The target was a DUF3343 domain-containing protein from Bacteroidota, possibly a single domain of it.

Target sequence: MEERRVFLFRNIHNVIQGEKAILEKGYWYQIIPVPSNISSECGMCIHIKENDYKFVKHLLETKGIAHSIEII

Starting nanobody, numbered sequentially rather than by an antibody scheme: QVQLVESGGGSAQPGGSLRLSCAVSGSISSIKYLGWFRQAPGKQRELVARISTSDGSTNYADSVKGRFTISRDNGWNTVYLQSNSLKPEDSAVYYCNVVPINSLYYEVDHYWGQGTQVTVSS

Folding the sequences together gives this model.
Amino acid sequence: MEERRVFLFRNIHNVIQGEKAILEKGYWYQIIPVPSNISSECGMCIHIKENDYKFVKHLLETKGIAHSIEII
Amino acid sequence: QVQLVESGGGSAQPGGSLRLSCAVSGSISSIKYLGWFRQAPGKQRELVARISTSDGSTNYADSVKGRFTISRDNGWNTVYLQSNSLKPEDSAVYYCNVVPINSLYYEVDHYWGQGTQVTVSS
């Protein structure tokens, strides 16, 4: 059983910024609704493979894109 | 399933040109983007150029705008990268890349060629 690593964002603009950065580095990703049991300012999040999430976290930090991380 | 085979890499002098080619096999209806990434030693992989199958629009990294041109044949069997005005900073392994269409959720996977080395010396 494998946990799913997701990035949460404050708004759809930040989701779009994050998605663009992730795509431009060639990472697998999936845009999915935030589960109802998780409090979030935006209803969409980005699912990243467990092996990639630390690199994606660094990427978003370098680009100044506000985010938080949950496991679902 | 999509398969990618790159060719055209090699050595060039600063200011020179190389034309990279990628033979693409598989259904074009399953492809959203065709493109080129590159990775230099000790650096993260980066997008160089991408073309959309839906409308033919292109996207280029700022570092290559005006110097590199992505193109394809009419059947989308081959994608090209014309690399002009080469600089030592362009030295990297260049990868052909496909992003398929996903019908269930917005999911982006990447298929990669084997890579072809481009080396620009002084």
């Amino acid at each position: 059983m494998e946990e799913r690593r997701v990035f949460l964002f404050r708004n759809i603009h930040n989701v779009i910024q994050g998605e663009k950065a992730i795509l431009e580095k060639g990472y697998w990703y999936q845009i999915i609704p935030v589960p109802s049991n998780i409090s979030s300012e935006c209803g969409m999040c980005i699912h990243i493979k467990e092996n990639d999430y630390k690199f994606v976290k660094h990427l978003l930090e370098t680009k100044g894109i506000a985010h938080s991380i949950e496991i679902i | 399933q999509v398969q990618l085979v790159e060719s055209g890499g090699g050595s060039a002098q600063p200011g020179g040109s190389l034309r990279l080619s990628c033979a693409v096999s598989g259904s074009i209806s399953s492809i959203k983007y065709l493109g080129w990434f590159r990775q230099a030693p000790g650096k993260q992989r980066e997008l160089v150029a991408r073309i959309s199958t839906s409308d033919g629009s292109t996207n280029y990294a700022d570092s290559v705008k005006g110097r590199f041109t992505i193109s394809r044949d009419n059947g989308w069997n081959t994608v090209y990268l014309q690399s002009n005005s080469l600089k030592p900073e362009d030295s990297a392994v260049y990868y052909c890349n496909v992003v398929p269409i996903n019908s269930l959720y917005y999911e982006v996977d990447h298929y990669w060629g084997q890579g072809t080395q481009v080396t620009v010396s002084s």

All structures were computed, not measured, so every effect on binding is a prediction.

The first variant placed tryptophan and histidine in CDR3, in place of Tyr106 and Val108. These had packed against the target's Ile31 and Tyr29, respectively, and hydrogen-bonded to them backbone to backbone. Predicted affinity fell sharply from that of the starting design, which remained the template. No reliable pose emerged, perhaps because larger rings disturbed this strand-like pairing.

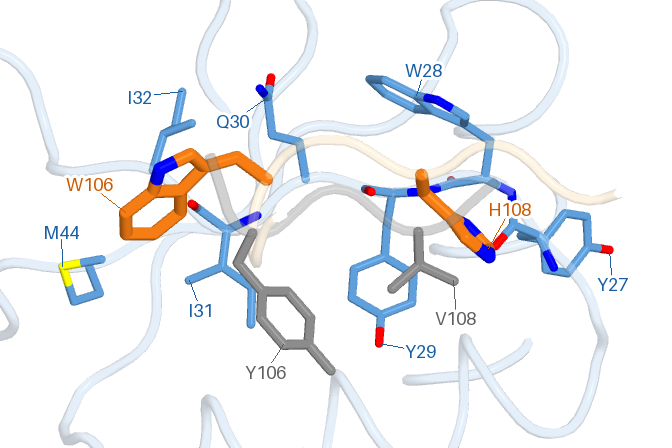
Trp106 and His108 overlaid on the template's pose near target Tyr29 and Ile31, with old side chains gray, new ones orange and target residues blue. Only one of the repeated predictions is pictured each time, with dashes for its possible hydrogen bonds; only those that persist from model to model count as bonds in the text.

Next came proline in place of Tyr105, which lay against the target's Gln30, and methionine in place of Tyr106. Once these mutations were made, the modelled interaction was about as strong as in the template, which was retained. Pro105 found no stable contact and framework Phe37 lost the target's Glu24, but Met106 kept both interactions with Ile31. Neither tyrosine ring seemed essential.

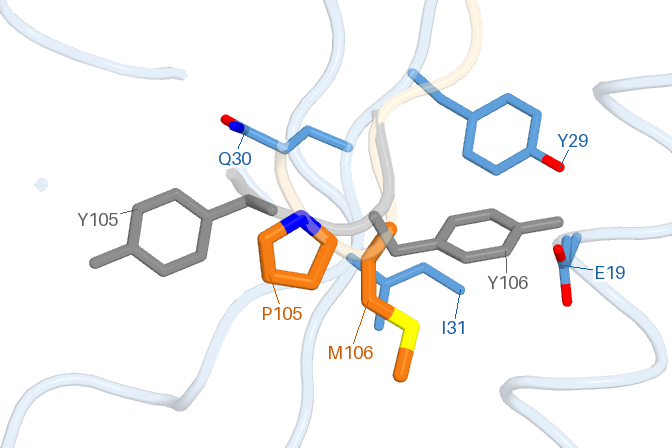
Pro105 and Met106 beside target Gln30 and Ile31.

Threonine was tried in place of Val108, with asparagine in place of Asp109, which rested on the target's Trp28. Expected affinity was greatly reduced, and the pair was discarded. Although both mutations roughly preserved shape, the complex could not be placed confidently, suggesting that valine's hydrophobicity, aspartate's charge or both mattered.

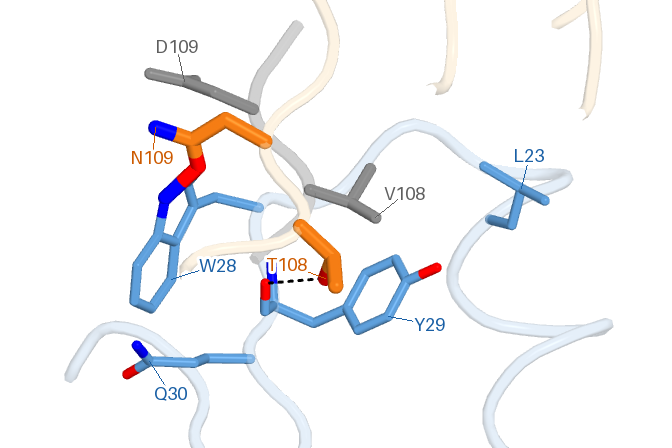
Thr108 and Asn109 near target Trp28 and Tyr29.

Another variant carried arginine in place of CDR1 Tyr33, which grazed the target's Leu23, and lysine in place of Tyr106, the partner of Ile31. The prediction showed a steep drop in affinity, leaving the template unchanged. No dependable pose was found; charge near these hydrophobic residues may have been costly at one site or the other.

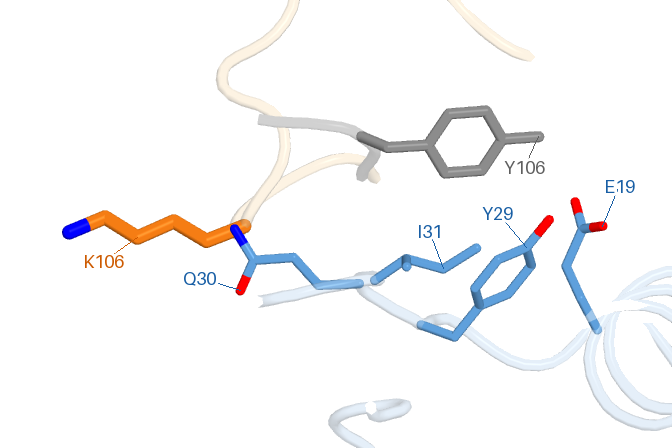
Lys106 overlaid on the template's pose near target Gln30 and Ile31.

Isoleucine was then put in place of Asp109, on Trp28, and valine in place of His110, which packed against the target's Gly26 and Tyr27 and hydrogen-bonded to the Tyr27 backbone. With these mutations, the modelled interaction was severely undermined, and neither was kept. The pose became uncertain, plausibly because aliphatic side chains cannot replace polar ones as hydrogen-bonding partners.

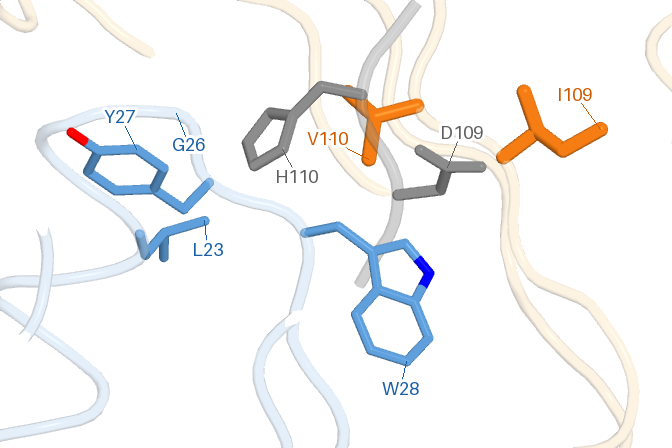
Ile109 and Val110 overlaid on the template's pose near target Gly26, Tyr27 and Trp28.

Leucine in place of Glu107, which packed against and hydrogen-bonded to the target's Trp28, was paired with tryptophan in place of His110, beside Gly26 and Tyr27. Computed affinity was much reduced, and the template stood. No convincing pose remained. Leucine lacked a polar tip, and tryptophan may have been too large for the histidine's site.

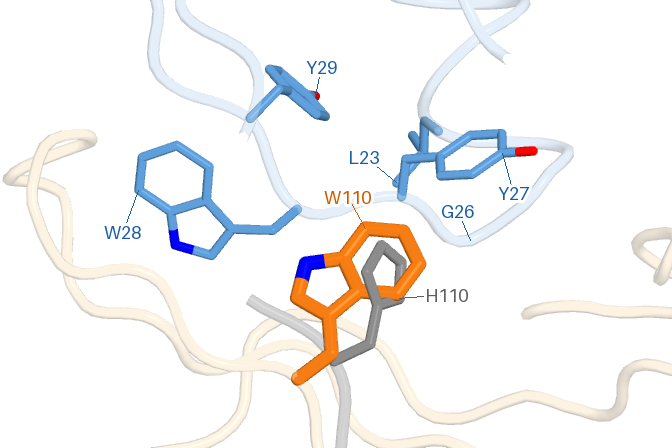
Trp110 overlaid on the template's pose near target Gly26 and Tyr27.

The following variant had leucine in place of Tyr33, at the edge of Leu23, and histidine in place of Tyr106, on Ile31. Predicted affinity went down, and the variant was set aside. Leu33 packed against Leu23, but His106 only brushed the target's Tyr29, Gln30 and Ile31. Losing the backbone bond probably outweighed the added packing.

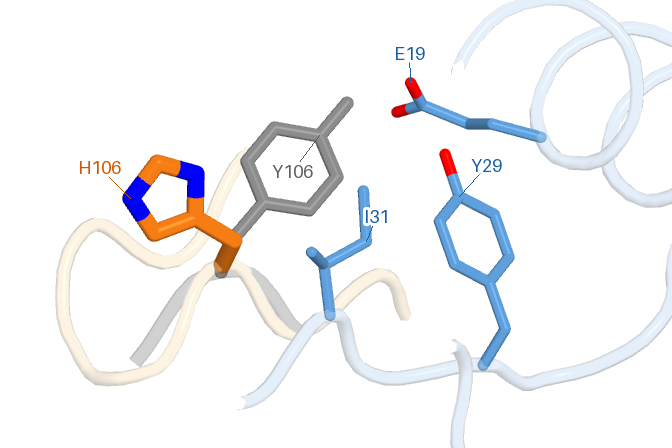
His106 near target Tyr29 and Ile31.

Threonine was introduced in place of Tyr105, which touched Gln30, and arginine in place of Glu107, which engaged Trp28. Together they strengthened the modelled interaction, and this variant became the template. The Thr105 backbone hydrogen-bonded to Gln30, Arg107 lay across Trp28 and Gln30, and the binder's Asp109 gained a hydrogen bond to Trp28. These added contacts could explain the gain, though neither mutation was tested alone.

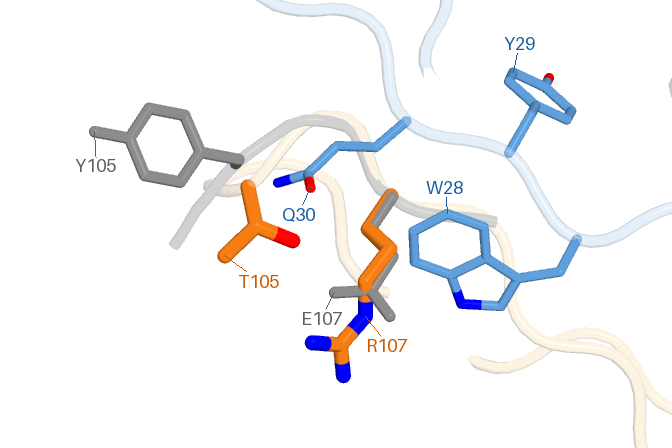
Thr105 and Arg107 beside target Trp28 and Gln30.

On this template, isoleucine was put in place of CDR2 Arg50, which had only marginal contact with the target's Leu23, and asparagine in place of Arg107, which spanned Trp28 and Gln30. Expected affinity was heavily reduced, so both were dropped. No trustworthy pose was obtained; the shorter asparagine may have covered that surface less well.

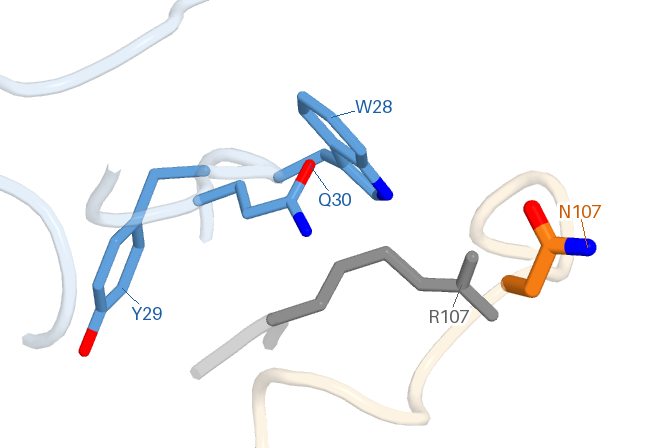
Asn107 overlaid on the template's pose near target Trp28 and Gln30.

Arginine was next placed at two positions, in place of Leu104, which had no persistent target contact, and of Tyr106, paired with Ile31. Predicted affinity rose, and both arginines entered the template. Arg104 stayed free of the target and Arg106 reproduced the tyrosine's backbone bond and packing, so the contacts did not explain the gain. They did show that a positive charge could be accommodated at 106.

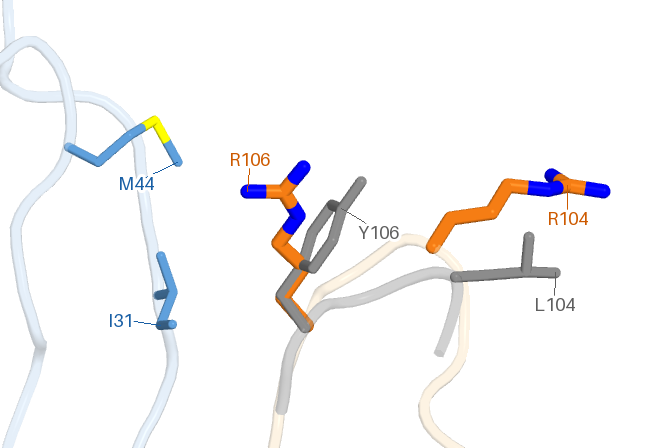
Arg104 and Arg106 with target Ile31 and Met44.

Glutamate in place of Arg106, on Ile31, was combined with serine in place of Asp109, which packed against and hydrogen-bonded to Trp28. Once both were present, the modelled interaction was far weaker, and the template was kept. The binder had no well-defined pose, which could reflect the charge reversal, the loss of the aspartate or both.

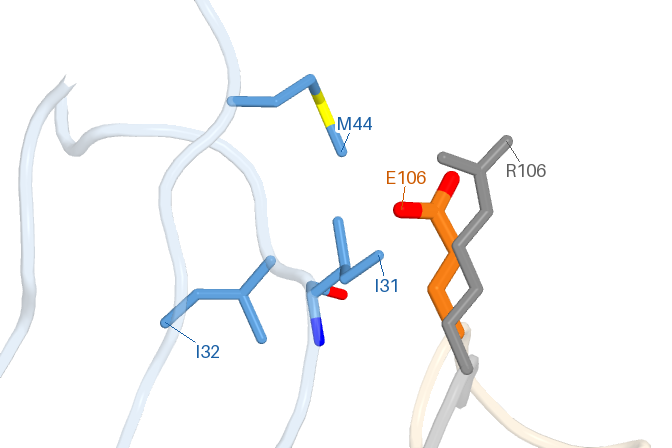
Glu106 near target Ile31, Ile32 and Met44.

Isoleucine was also tried in place of Arg106, the partner of Ile31, with asparagine in place of Arg107, on Trp28 and Gln30. Computed affinity was greatly reduced, and the pair was rejected. Asn107 retained that packing and hydrogen-bonded to Gln30, but Ile106 left Ile31 for the target's Gln30 and Ile32, and Thr105 lost its hydrogen bond. Isoleucine's branching close to the backbone may have shifted the loop.

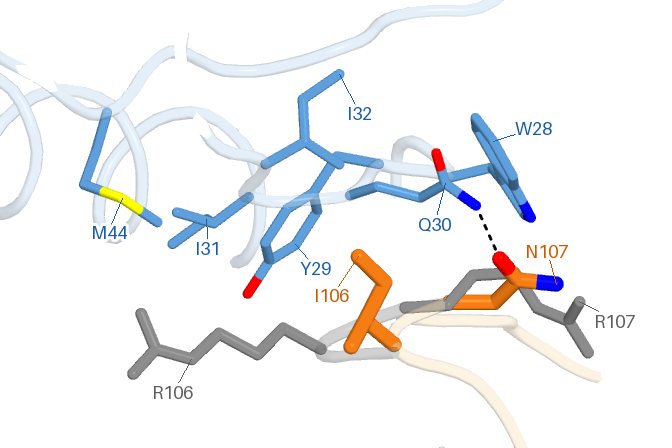
Ile106 and Asn107 among target Trp28, Gln30, Ile31 and Ile32.

A further variant had threonine in place of CDR3 Pro100, which made no lasting target contact, and glutamate in place of Arg107, restoring the original residue over Trp28. Predicted affinity went up, making this the template. Glu107 packed against Trp28 and Gln30, and Thr100 remained out of contact. The binder's Val99 now met Leu23, although Arg106 lost its packing and backbone pairing with Ile31. Removing proline may have let the loop settle differently; position 107 apparently accepted either charge.

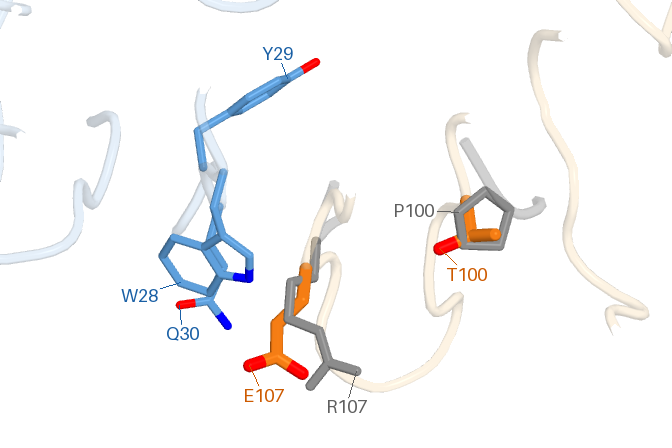
Thr100 and Glu107 with target Trp28 and Gln30.

Arginine in place of Tyr33, by now packed against Leu23, was tested with methionine in place of Asp109, on Trp28. With these mutations, the modelled interaction was badly undermined, and the template stayed. The pose was again unresolved. A charge beside Leu23 may have been unfavorable, as may the loss of the small acidic residue.

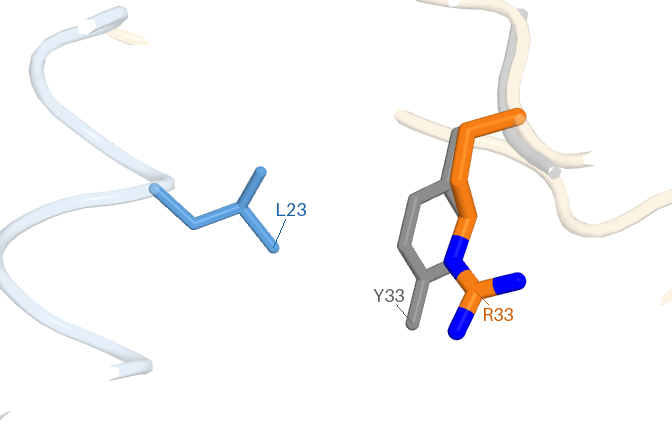
Arg33 overlaid on the template's pose near target Leu23.

Leucine was then put in place of Asp109, on Trp28, and aspartate in place of His110, on Gly26 and Tyr27. Expected affinity was far lower, and neither was adopted. No credible pose formed, suggesting that an acid one position along could not stand in for the original pair.

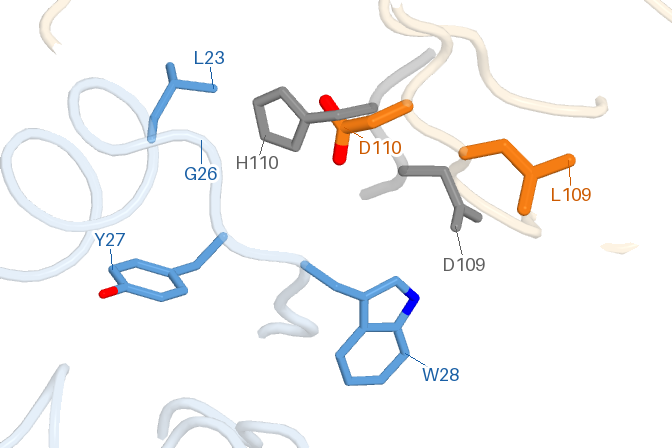
Leu109 and Asp110 overlaid on the template's pose near target Gly26, Tyr27 and Trp28.

Methionine in place of Val99, which touched Leu23, was accompanied by isoleucine in place of Val108, paired with Tyr29. Predicted affinity dropped steeply, and the template was retained. No reliable pose was found. Both mutations added bulk while staying hydrophobic, so at least one site probably had little spare room.

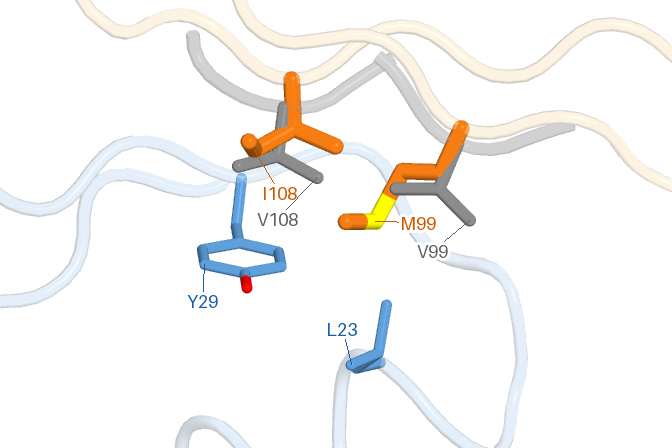
Met99 and Ile108 overlaid on the template's pose near target Leu23 and Tyr29.

The best design therefore carried Thr100, Arg104, Thr105 and Arg106, with Glu107 restored. Its interface was modelled confidently, and its predicted binding far exceeded that of the starting design.

Final sequence: QVQLVESGGGSAQPGGSLRLSCAVSGSISSIKYLGWFRQAPGKQRELVARISTSDGSTNYADSVKGRFTISRDNGWNTVYLQSNSLKPEDSAVYYCNVVTINSRTREVDHYWGQGTQVTVSS

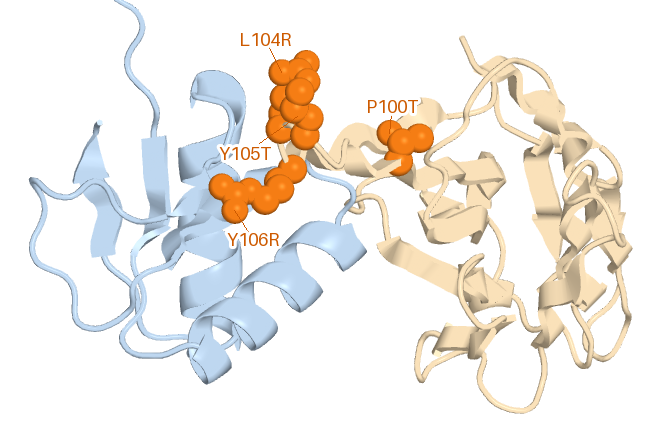
The final complex, with the target pale blue, the binder pale orange and side chains differing from the start shown as orange spheres.

Overall, the predictions favored a binder whose CDR3 ran along the target from Gly26 to Ile31. Its core was a compact, hydrophobic Val108 paired with the Tyr29 backbone, a small acidic Asp109 on Trp28, and His110 bonded to the Tyr27 backbone. Long side chains with polar tips suited position 107, over Trp28 and Gln30. Thr105 bonded to Gln30 through its backbone, while position 106 accepted tyrosine, methionine or arginine, the last still hydrogen-bonding to the Ile31 backbone in the final model. Tyr33 and Val99 covered the target's Leu23, and framework Phe37, Arg45, Leu47 and Trp112, never varied, held its Glu24 to Gly26.

The predictions disfavored every variant that altered positions 108 to 110, placed arginine at 33 or asparagine at 107, or put tryptophan, histidine, lysine, glutamate or isoleucine at 106. Because mutations always came in pairs, these preferences remained inferences, but they favored preserving the core and varying the CDR3 residues just before it.